The target is a DUF3791 domain-containing protein from Bacteroidales, possibly one domain of a longer chain: MPVTEEELKTIFASSCIESAARAIGCPASEMYLRMKRINLIENYIWEFYDVLHTQSRVYVTEDILKTLDIWEKKAGINH
The binder is a nanobody of 113 residues, numbered straight along the chain, and it starts as: QVQLQESGGGLVQPGGSLRLSCAASGTTLSLGLLGWYRQAPGKERELVASIFSSGSASYAESVEGRFTISRDNVKNTLYLQMNSLKPEDTAMYYCRDLATLSWGQGTQVTVSS

Predicted starting complex, target first:
Amino acid sequence: MPVTEEELKTIFASSCIESAARAIGCPASEMYLRMKRINLIENYIWEFYDVLHTQSRVYVTEDILKTLDIWEKKAGINH
Amino acid sequence: QVQLQESGGGLVQPGGSLRLSCAASGTTLSLGLLGWYRQAPGKERELVASIFSSGSASYAESVEGRFTISRDNVKNTLYLQMNSLKPEDTAMYYCRDLATLSWGQGTQVTVSS
């Protein structure tokens, strides 16, 4: 059975959460909740899958963390 | 008011070149992912080129080797250098700050003999 695009995006999003968590030294569950609070998973990672998944894991992780910071600041969330 | 503003479009002959520019009015472009989209009449808007904060760029197959996306941190400007233009490149071109989900107003590029 071929892997669906939805399955690929789910795997990619999970990998992005784990890589971002590892990069800042927090549990993946904590990173997930940070991203979920501001809808980063659906409205950024999923939305721009076609662009993001073509790049190296390091560059994507750096981009996602930068975007997380931008979106948290826009929402008035301080850590 | 904060808006993204494109410039540099126009009428050009096949094989010609144009350089598009994009700047934010009243603020700066984000330091995140930026891109150029285009929309031809009767078609959906499509991503043409993107540039990550790292400087890594990605291109649609139809423009790779002919278009170059770049950013100038001093001028806070996003560029699209378009070479070897073809009639099928005719479209409204939009800049987008993907990290903020902001769009520009668009600039028309028309490639016609």
């Amino acid at each position: 059975m071929p892997v669906t695009e939805e399955e690929l995006k789910t795997i990619f999003a999970s990998s992005c959460i784990e890589s971002a968590a590892r990069a800042i030294g927090c549990p993946a569950s904590e990173m997930y909740l940070r991203m979920k609070r501001i809808n980063l998973i659906e409205n950024y990672i999923w939305e721009f899958y076609d662009v993001l998944h073509t790049q190296s894991r390091v560059y994507v992780t750096e981009d996602i963390l930068k975007t997380l910071d931008i979106w948290e600041k826009k929402a008035g969330i301080n850590h | 008011q904060v808006q993204l503003q494109e410039s540099g479009g126009g009428l050009v002959q096949p094989g010609g070149s144009l350089r598009l520019s994009c700047a934010a009015s009243g603020t700066t472009l984000s330091l995140g992912l930026l891109g150029w989209y285009r929309q031809a009449p009767g078609k959906e808007r499509e991503l043409v080129a993107s540039i990550f904060s790292s400087g890594s760029a990605s291109y649609a197959e139809s423009v790779e080797g002919r278009f170059t996306i770049s950013r100038d941190n001093v001028k806070n400007t996003l560029y699209l250098q378009m070479n070897s233009l073809k009639p099928e490149d005719t479209a409204m071109y939009y800049c987008r700050d993907l990290a903020t989900l902001s769009w520009g107003q668009g600039t028309q590029v028309t490639v016609s003999s």

The site on the target is mostly helical. Y44, E47, F48, D50, V51 and L52 come first, then a loop with T54 and Q55, then Y59, V60, D63, K66, T67, I70, W71 and K74. Greasy and aromatic residues sit among charged ones, so a binder has both kinds of neighbor to satisfy.

Three binder loops, CDR1 to CDR3, do most of the work. At the start, L33 (CDR1) rests against V51. In CDR2, F52 touches V51, L52, Q55 and D63, while S54 and S56 meet Y59, and S56 also hydrogen-bonds Q55. In CDR3, R96, L98 and L101 lie against F48, L101 also reaches W71, and the backbone of A99 hydrogen-bonds W71.

Everything here, structures and outcomes alike, is a computer model's prediction; nothing has been measured. Each round tests a pair of mutations on the working design, which changes only when the pair is predicted to improve it.

Which direction does binding move with L33R + F52L? Downward, the model predicts. R33 gains a salt bridge with D63, a hydrogen bond to that residue's backbone and another to T67, but gives up V51. L52 keeps V51, L52 and Q55 of the target and loses D63. The pose shifts, and A99's backbone bond to W71 disappears. Perhaps the new charge pairing doesn't repay those losses. The working design stays as it was.

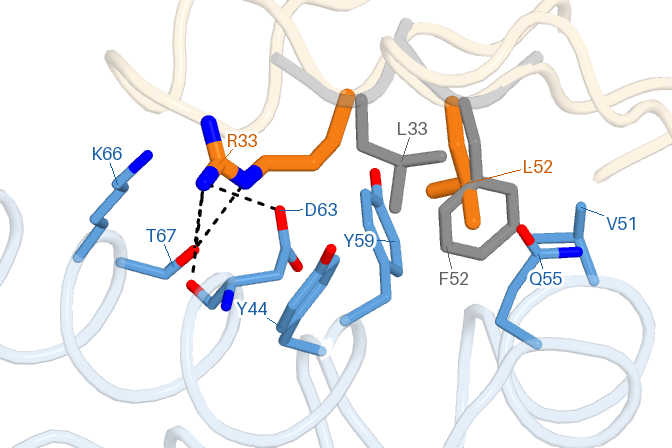
L33R and F52L near Y44, V51, Q55, Y59, D63, K66 and T67, with the old binder laid onto the new pose; old side chains are gray, new ones orange and target residues blue. These views use one predicted model apiece and draw its polar contacts as dashes; only those that persist from model to model count as bonds in the text.

Does L98F + T100I make this binder stickier to the target? No, it is predicted to be far less sticky. L98 lies against F48, while T100 has only marginal contact with I70 and K74. With both changed, the model gives no pose reliable enough to read contacts from. The larger, aromatic F98 may be hard to fit, but the pair can't be separated. Neither mutation is kept.

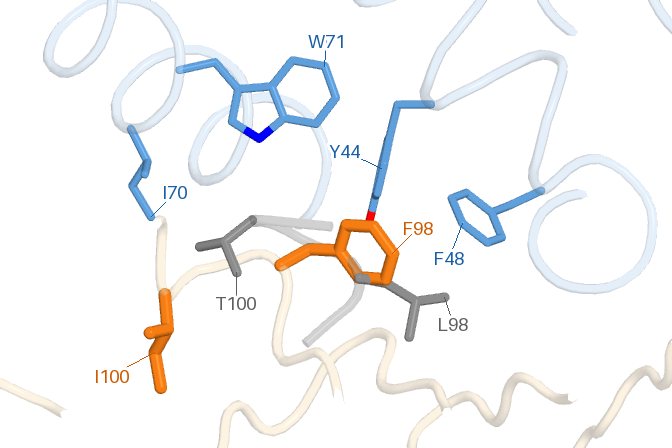
L98F and T100I, shown with Y44, F48, I70 and W71 of the target.

What happens to affinity for the target when S54I + L101V is introduced into the binder? Affinity is predicted to fall. S54 touches Y59, and I54 has no lasting contact. V101 keeps W71 and picks up K74 but lets go of F48. L33 and L47 both gain contact with F48, which isn't enough to rescue the pair. One likely factor is that V101 is smaller than leucine and covers less. The working design is unchanged.

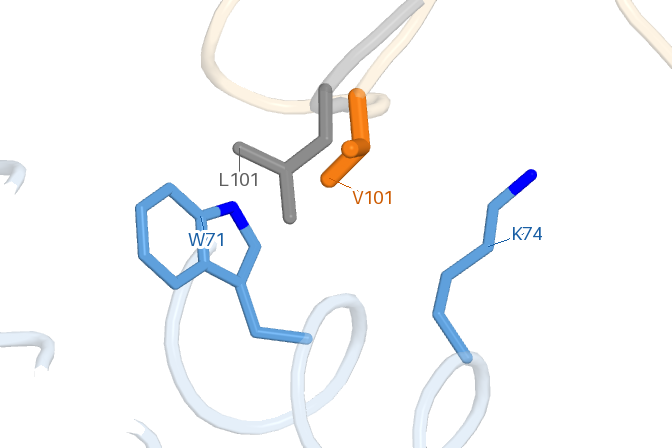
L101V beside W71 and K74, with the old binder laid onto the new pose.

Is the interaction with the target likely to be reinforced by S56Y + S58Y? No, it is likely undermined, and badly. S56 hydrogen-bonds Q55 and touches Y59; S58 sits at the fringe of T54 and Q55. Two small polar side chains become two bulky aromatic ones, and the model can no longer place the binder with confidence. Crowding is a plausible reason. Both serines stay.

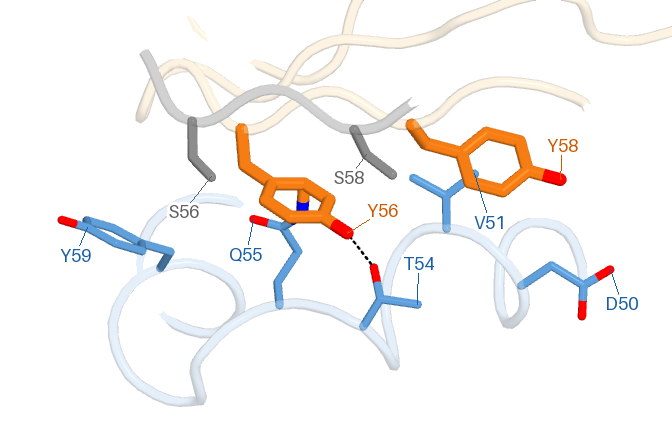
S56Y and S58Y, with D50, V51, T54, Q55 and Y59 of the target.

Which direction does binding move with L33M + R96Y? Sharply downward, by prediction. L33 covers V51 and R96 lies along F48 before the change; afterwards there is no dependable pose, so the contacts can't say which mutation does the harm. M33 is still greasy, so loss of greasiness there isn't an obvious explanation. Both original residues remain.

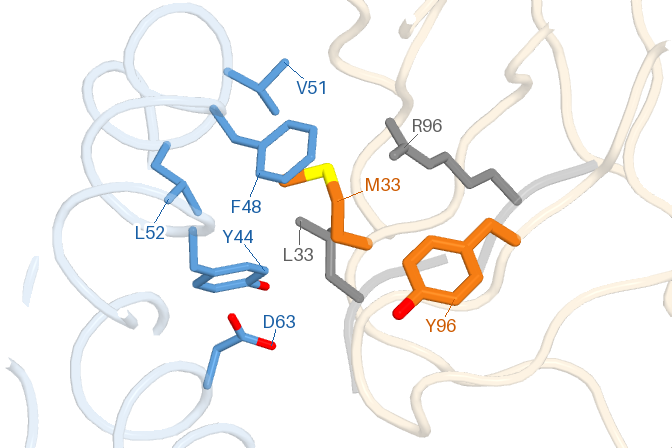
L33M and R96Y, with Y44, F48, V51, L52 and D63 of the target.

Does L33V + S56T make this binder stickier to the target? Yes, stickier, the model predicts. V33 now touches Y44, F48, V51 and L52, and its backbone hydrogen-bonds Y44. T56 keeps the bond to Q55 and adds contact with V51. The pose shifts: S50 and L47 meet F48, S53 hydrogen-bonds Y59, and L101 leaves F48. The extra methyl group on T56 probably helps it meet greasy V51. Both mutations join the working design, though their shares of the gain are unknown.

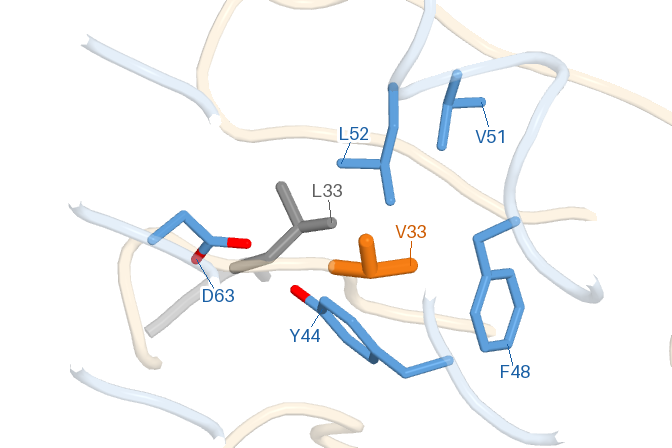
L33V beside Y44, F48, V51, L52 and D63 of the target.

What happens to affinity for the target when T56D + A99G is introduced into the binder? Affinity is predicted to fall a long way. D56 hydrogen-bonds T54 and Q55 but no longer covers V51. G99 loses the backbone bond to W71, and S53 loses its bond to Y59. A charged side chain is a poor partner for greasy V51, which may be part of the problem. T56 and A99 stay.

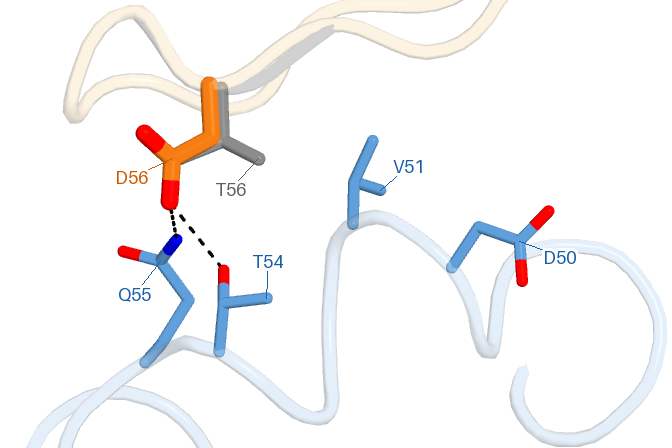
T56D, shown with D50, V51, T54 and Q55 of the target.

Is the interaction with the target likely to be reinforced by G32Y + F52M? No, it is likely undermined, by a large margin. G32 has only slight contact with Y44 and D63, and Y32 does little more against I70. M52 holds V51, L52, Q55 and Y59 but drops D63. The pose moves, costing S58 its hydrogen bond to D50 and S54 its bond to Q55. Losing the aromatic ring at 52 may matter, but G32Y clouds the picture. Neither mutation is adopted.

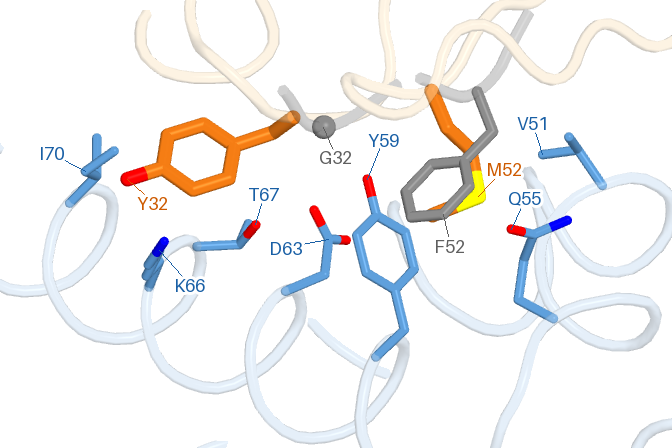
G32Y and F52M near V51, Q55, Y59, D63, K66, T67 and I70.

Which direction does binding move with S50D + L101Y? Far downward, in the model's view. S50 sits against F48, and L101 against W71 and K74. Once they change, no trustworthy pose comes back. Putting a negative charge where S50 meets aromatic F48 is a likely handicap; the part played by Y101 can't be read. The working design keeps S50 and L101.

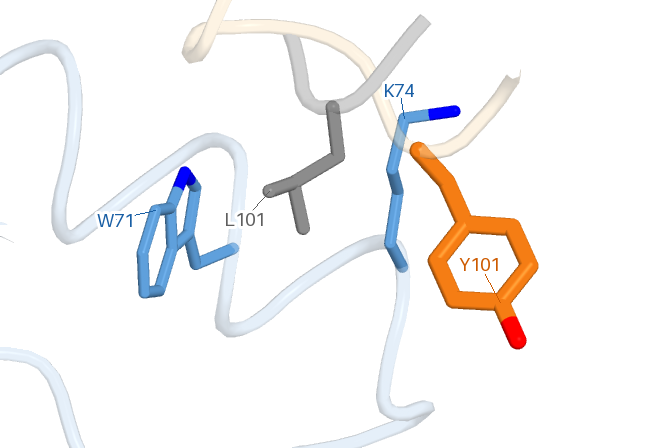
L101Y beside W71 and K74, with the variant laid onto the earlier design's pose.

Does S53N + L98V make this binder stickier to the target? Yes, it is predicted to be stickier. The contacts hardly change: N53 keeps the hydrogen bond to Y59, and V98 keeps Y44, F48 and its backbone bond to W71. V33 even loses V51. The contact list therefore doesn't explain the gain, though it does show that the smaller V98 still reaches the same partners. Both mutations are carried forward.

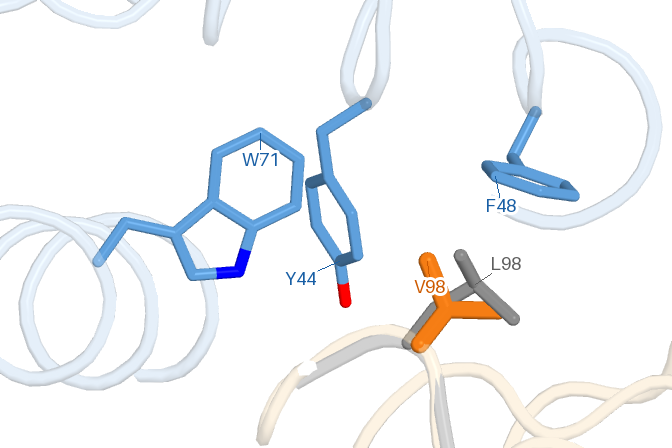
L98V beside Y44, F48 and W71 of the target.

What happens to affinity for the target when F52Y + A99L is introduced into the binder? Affinity is predicted to fall. Y52 keeps every contact of F52 and adds a hydrogen bond to D63. L99 newly covers K66, T67 and I70 while its backbone still bonds W71. Elsewhere, V33 loses its backbone bond to Y44 and its contact with L52, and T100 leaves I70. Those losses may outweigh the gains. F52 and A99 stay in place.

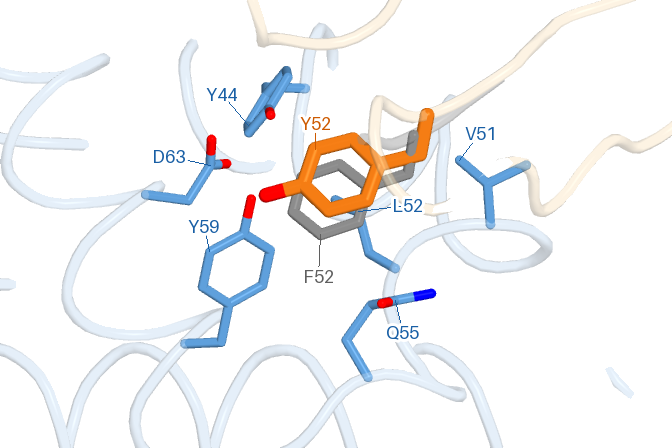
F52Y, shown with Y44, V51, L52, Q55, Y59 and D63 of the target.

Is the interaction with the target likely to be reinforced by G32H + V33L? No, it is likely undermined, and heavily. H32 has only a glancing contact with K66. L33 still touches Y44, F48 and L52, but the backbone bond to Y44 is gone, and T100 no longer meets I70. The bulkier side chains may disturb the loop, though the contacts alone hardly account for so large a drop. The working design keeps G32 and V33.

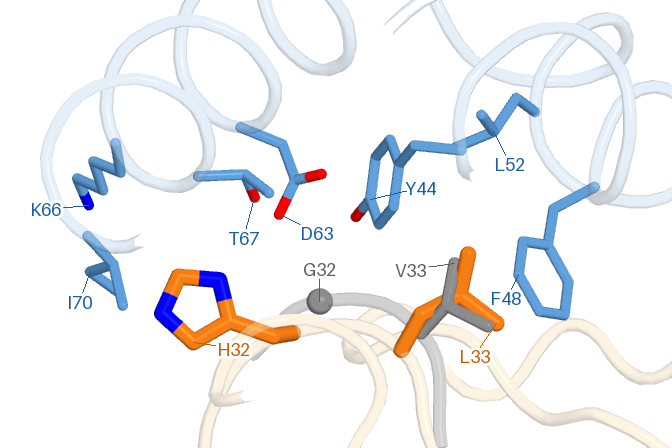
G32H and V33L near Y44, F48, L52, D63, K66, T67 and I70.

Which direction does binding move with A57V + L101E? Downward by a wide margin, the model predicts. V57 has the same faint contact with V51 that A57 had. E101 still touches W71 but loses K74, and T100 loses I70; N53's new contact with Y59 doesn't make up for it. A charged side chain is probably less at ease than leucine against aromatic W71. Neither mutation is kept.

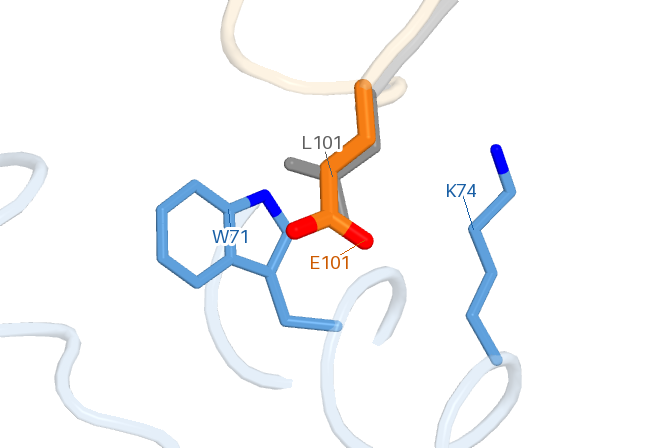
L101E beside W71 and K74 of the target.

Does S54Q + A99M make this binder stickier to the target? Yes, stickier, by prediction. M99 reaches K66, T67 and I70, and its backbone keeps the bond to W71. Q54 gives up the hydrogen bond S54 made to Q55 and finds no lasting partner, while T56 gains a bond to T54. V33's backbone bond to Y44 and T100's contact with I70 are lost. The long, greasy side chain of M99 plausibly supplies useful cover, but the round doesn't isolate it. Both mutations enter the working design.

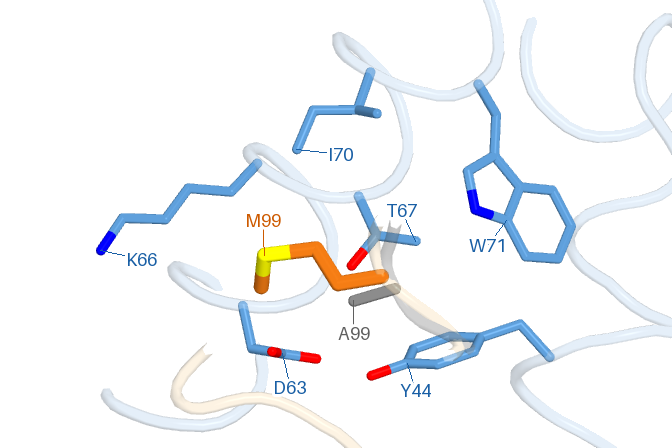
A99M, shown with Y44, D63, K66, T67, I70 and W71 of the target.

What happens to affinity for the target when S50Y + N53L is introduced into the binder? Affinity is predicted to drop steeply. S50 touches F48, and N53 hydrogen-bonds Y59. The altered binder has no pose firm enough to interpret. L53 can't make a side-chain hydrogen bond, and Y50 is much larger than serine; either could contribute. S50 and N53 remain.

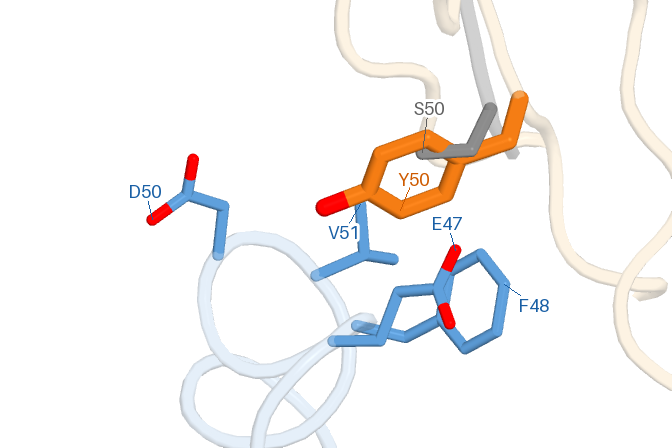
S50Y, shown with E47, F48, D50 and V51 of the target.

Is the interaction with the target likely to be reinforced by G32R + V98M? No, it is likely undermined, and strongly. R32 forms a salt bridge with D63 but also lies close to K66, which has the same charge. M98 keeps Y44, F48 and the backbone bond to W71, and adds side-chain contact with W71. Repulsion from K66 may offset some of what D63 offers. The working design holds on to G32 and V98.

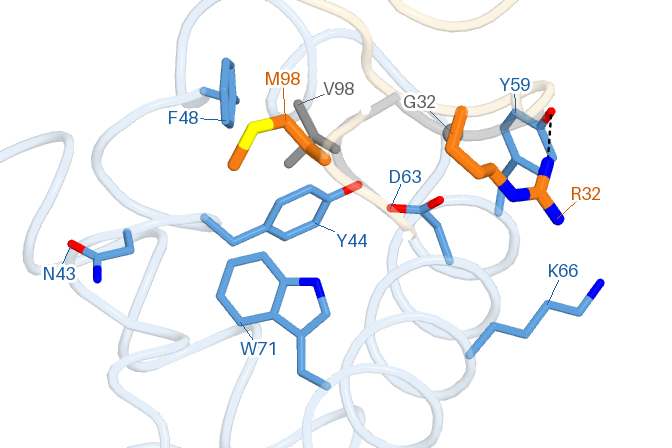
G32R and V98M near N43, Y44, F48, Y59, D63, K66 and W71.

Which direction does binding move with N53Y + L101F? Steeply downward, according to the model. Y53 loses the hydrogen bond N53 made to Y59 and settles on nothing else. F101 keeps both W71 and K74. The lost polar contact is the clearest visible difference, though F101 can't be cleared of blame. Neither mutation is taken up.

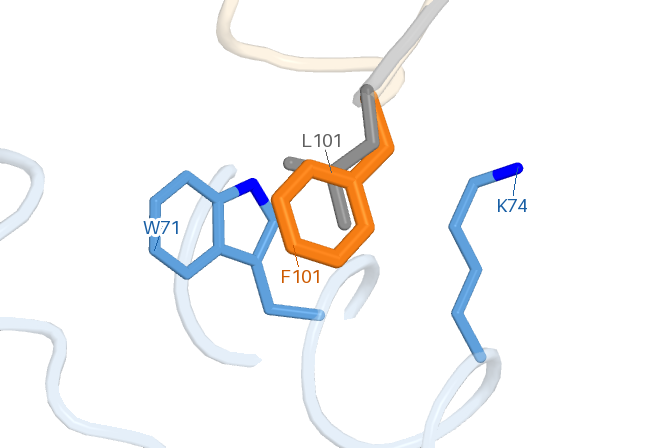
L101F beside W71 and K74 of the target.

Does V98I + L101W make this binder stickier to the target? No, it is predicted to be far less sticky. I98 keeps all of V98's contacts and adds side-chain contact with W71; W101 still meets W71 and K74. Nothing on the contact list is lost, so it doesn't explain the fall. Extra bulk at two neighboring parts of CDR3 may strain the fit. V98 and L101 stay.

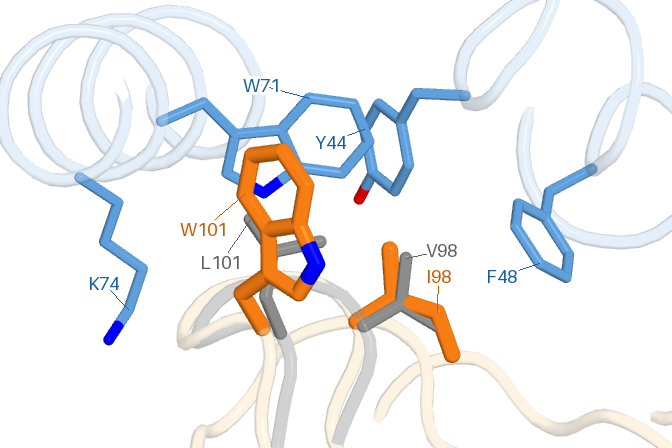
V98I and L101W, shown with Y44, F48, W71 and K74 of the target.

The best design overall is therefore the one that took on S54Q + A99M, on top of L33V, S56T, S53N and L98V. It is predicted to bind far better than the start: QVQLQESGGGLVQPGGSLRLSCAASGTTLSLGVLGWYRQAPGKERELVASIFNQGTASYAESVEGRFTISRDNVKNTLYLQMNSLKPEDTAMYYCRDVMTLSWGQGTQVTVSS

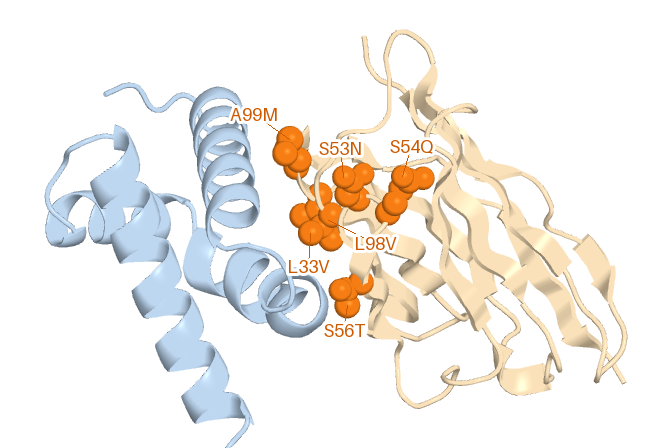
The whole final complex, with the target in pale blue, the binder in pale orange and the side chains that differ from the start as orange spheres.

What does this target want from a binder? Mutations always came in pairs, so these are leanings, not proofs. Around Y44 and F48, the predictions favor compact, greasy side chains: V33 and V98. Every larger replacement tried at 98 came with a large predicted loss. S50, also against F48, is best left small and uncharged.

Around V51, L52 and D63, they favor F52; leucine, methionine and tyrosine all arrived in losing pairs. Nearby, T56 suits a spot that offers both V51 and hydrogen-bonding partners in T54 and Q55, where aspartate and tyrosine fared badly. N53 keeps a polar link to Y59, and S58 hydrogen-bonds D50.

Toward K66, T67, I70 and W71, a long, greasy M99 is favored, though L99 made similar contacts in a losing pair, so reach alone isn't enough. L101 covers W71 and K74, and none of its replacements, smaller, aromatic or charged, appeared in a winning pair.

The predictions advise against adding bulk at G32, S50 or S58, and against counting on a new charge near D63 to pay for itself. They also carry a broader warning: a longer contact list doesn't guarantee a better predicted binder.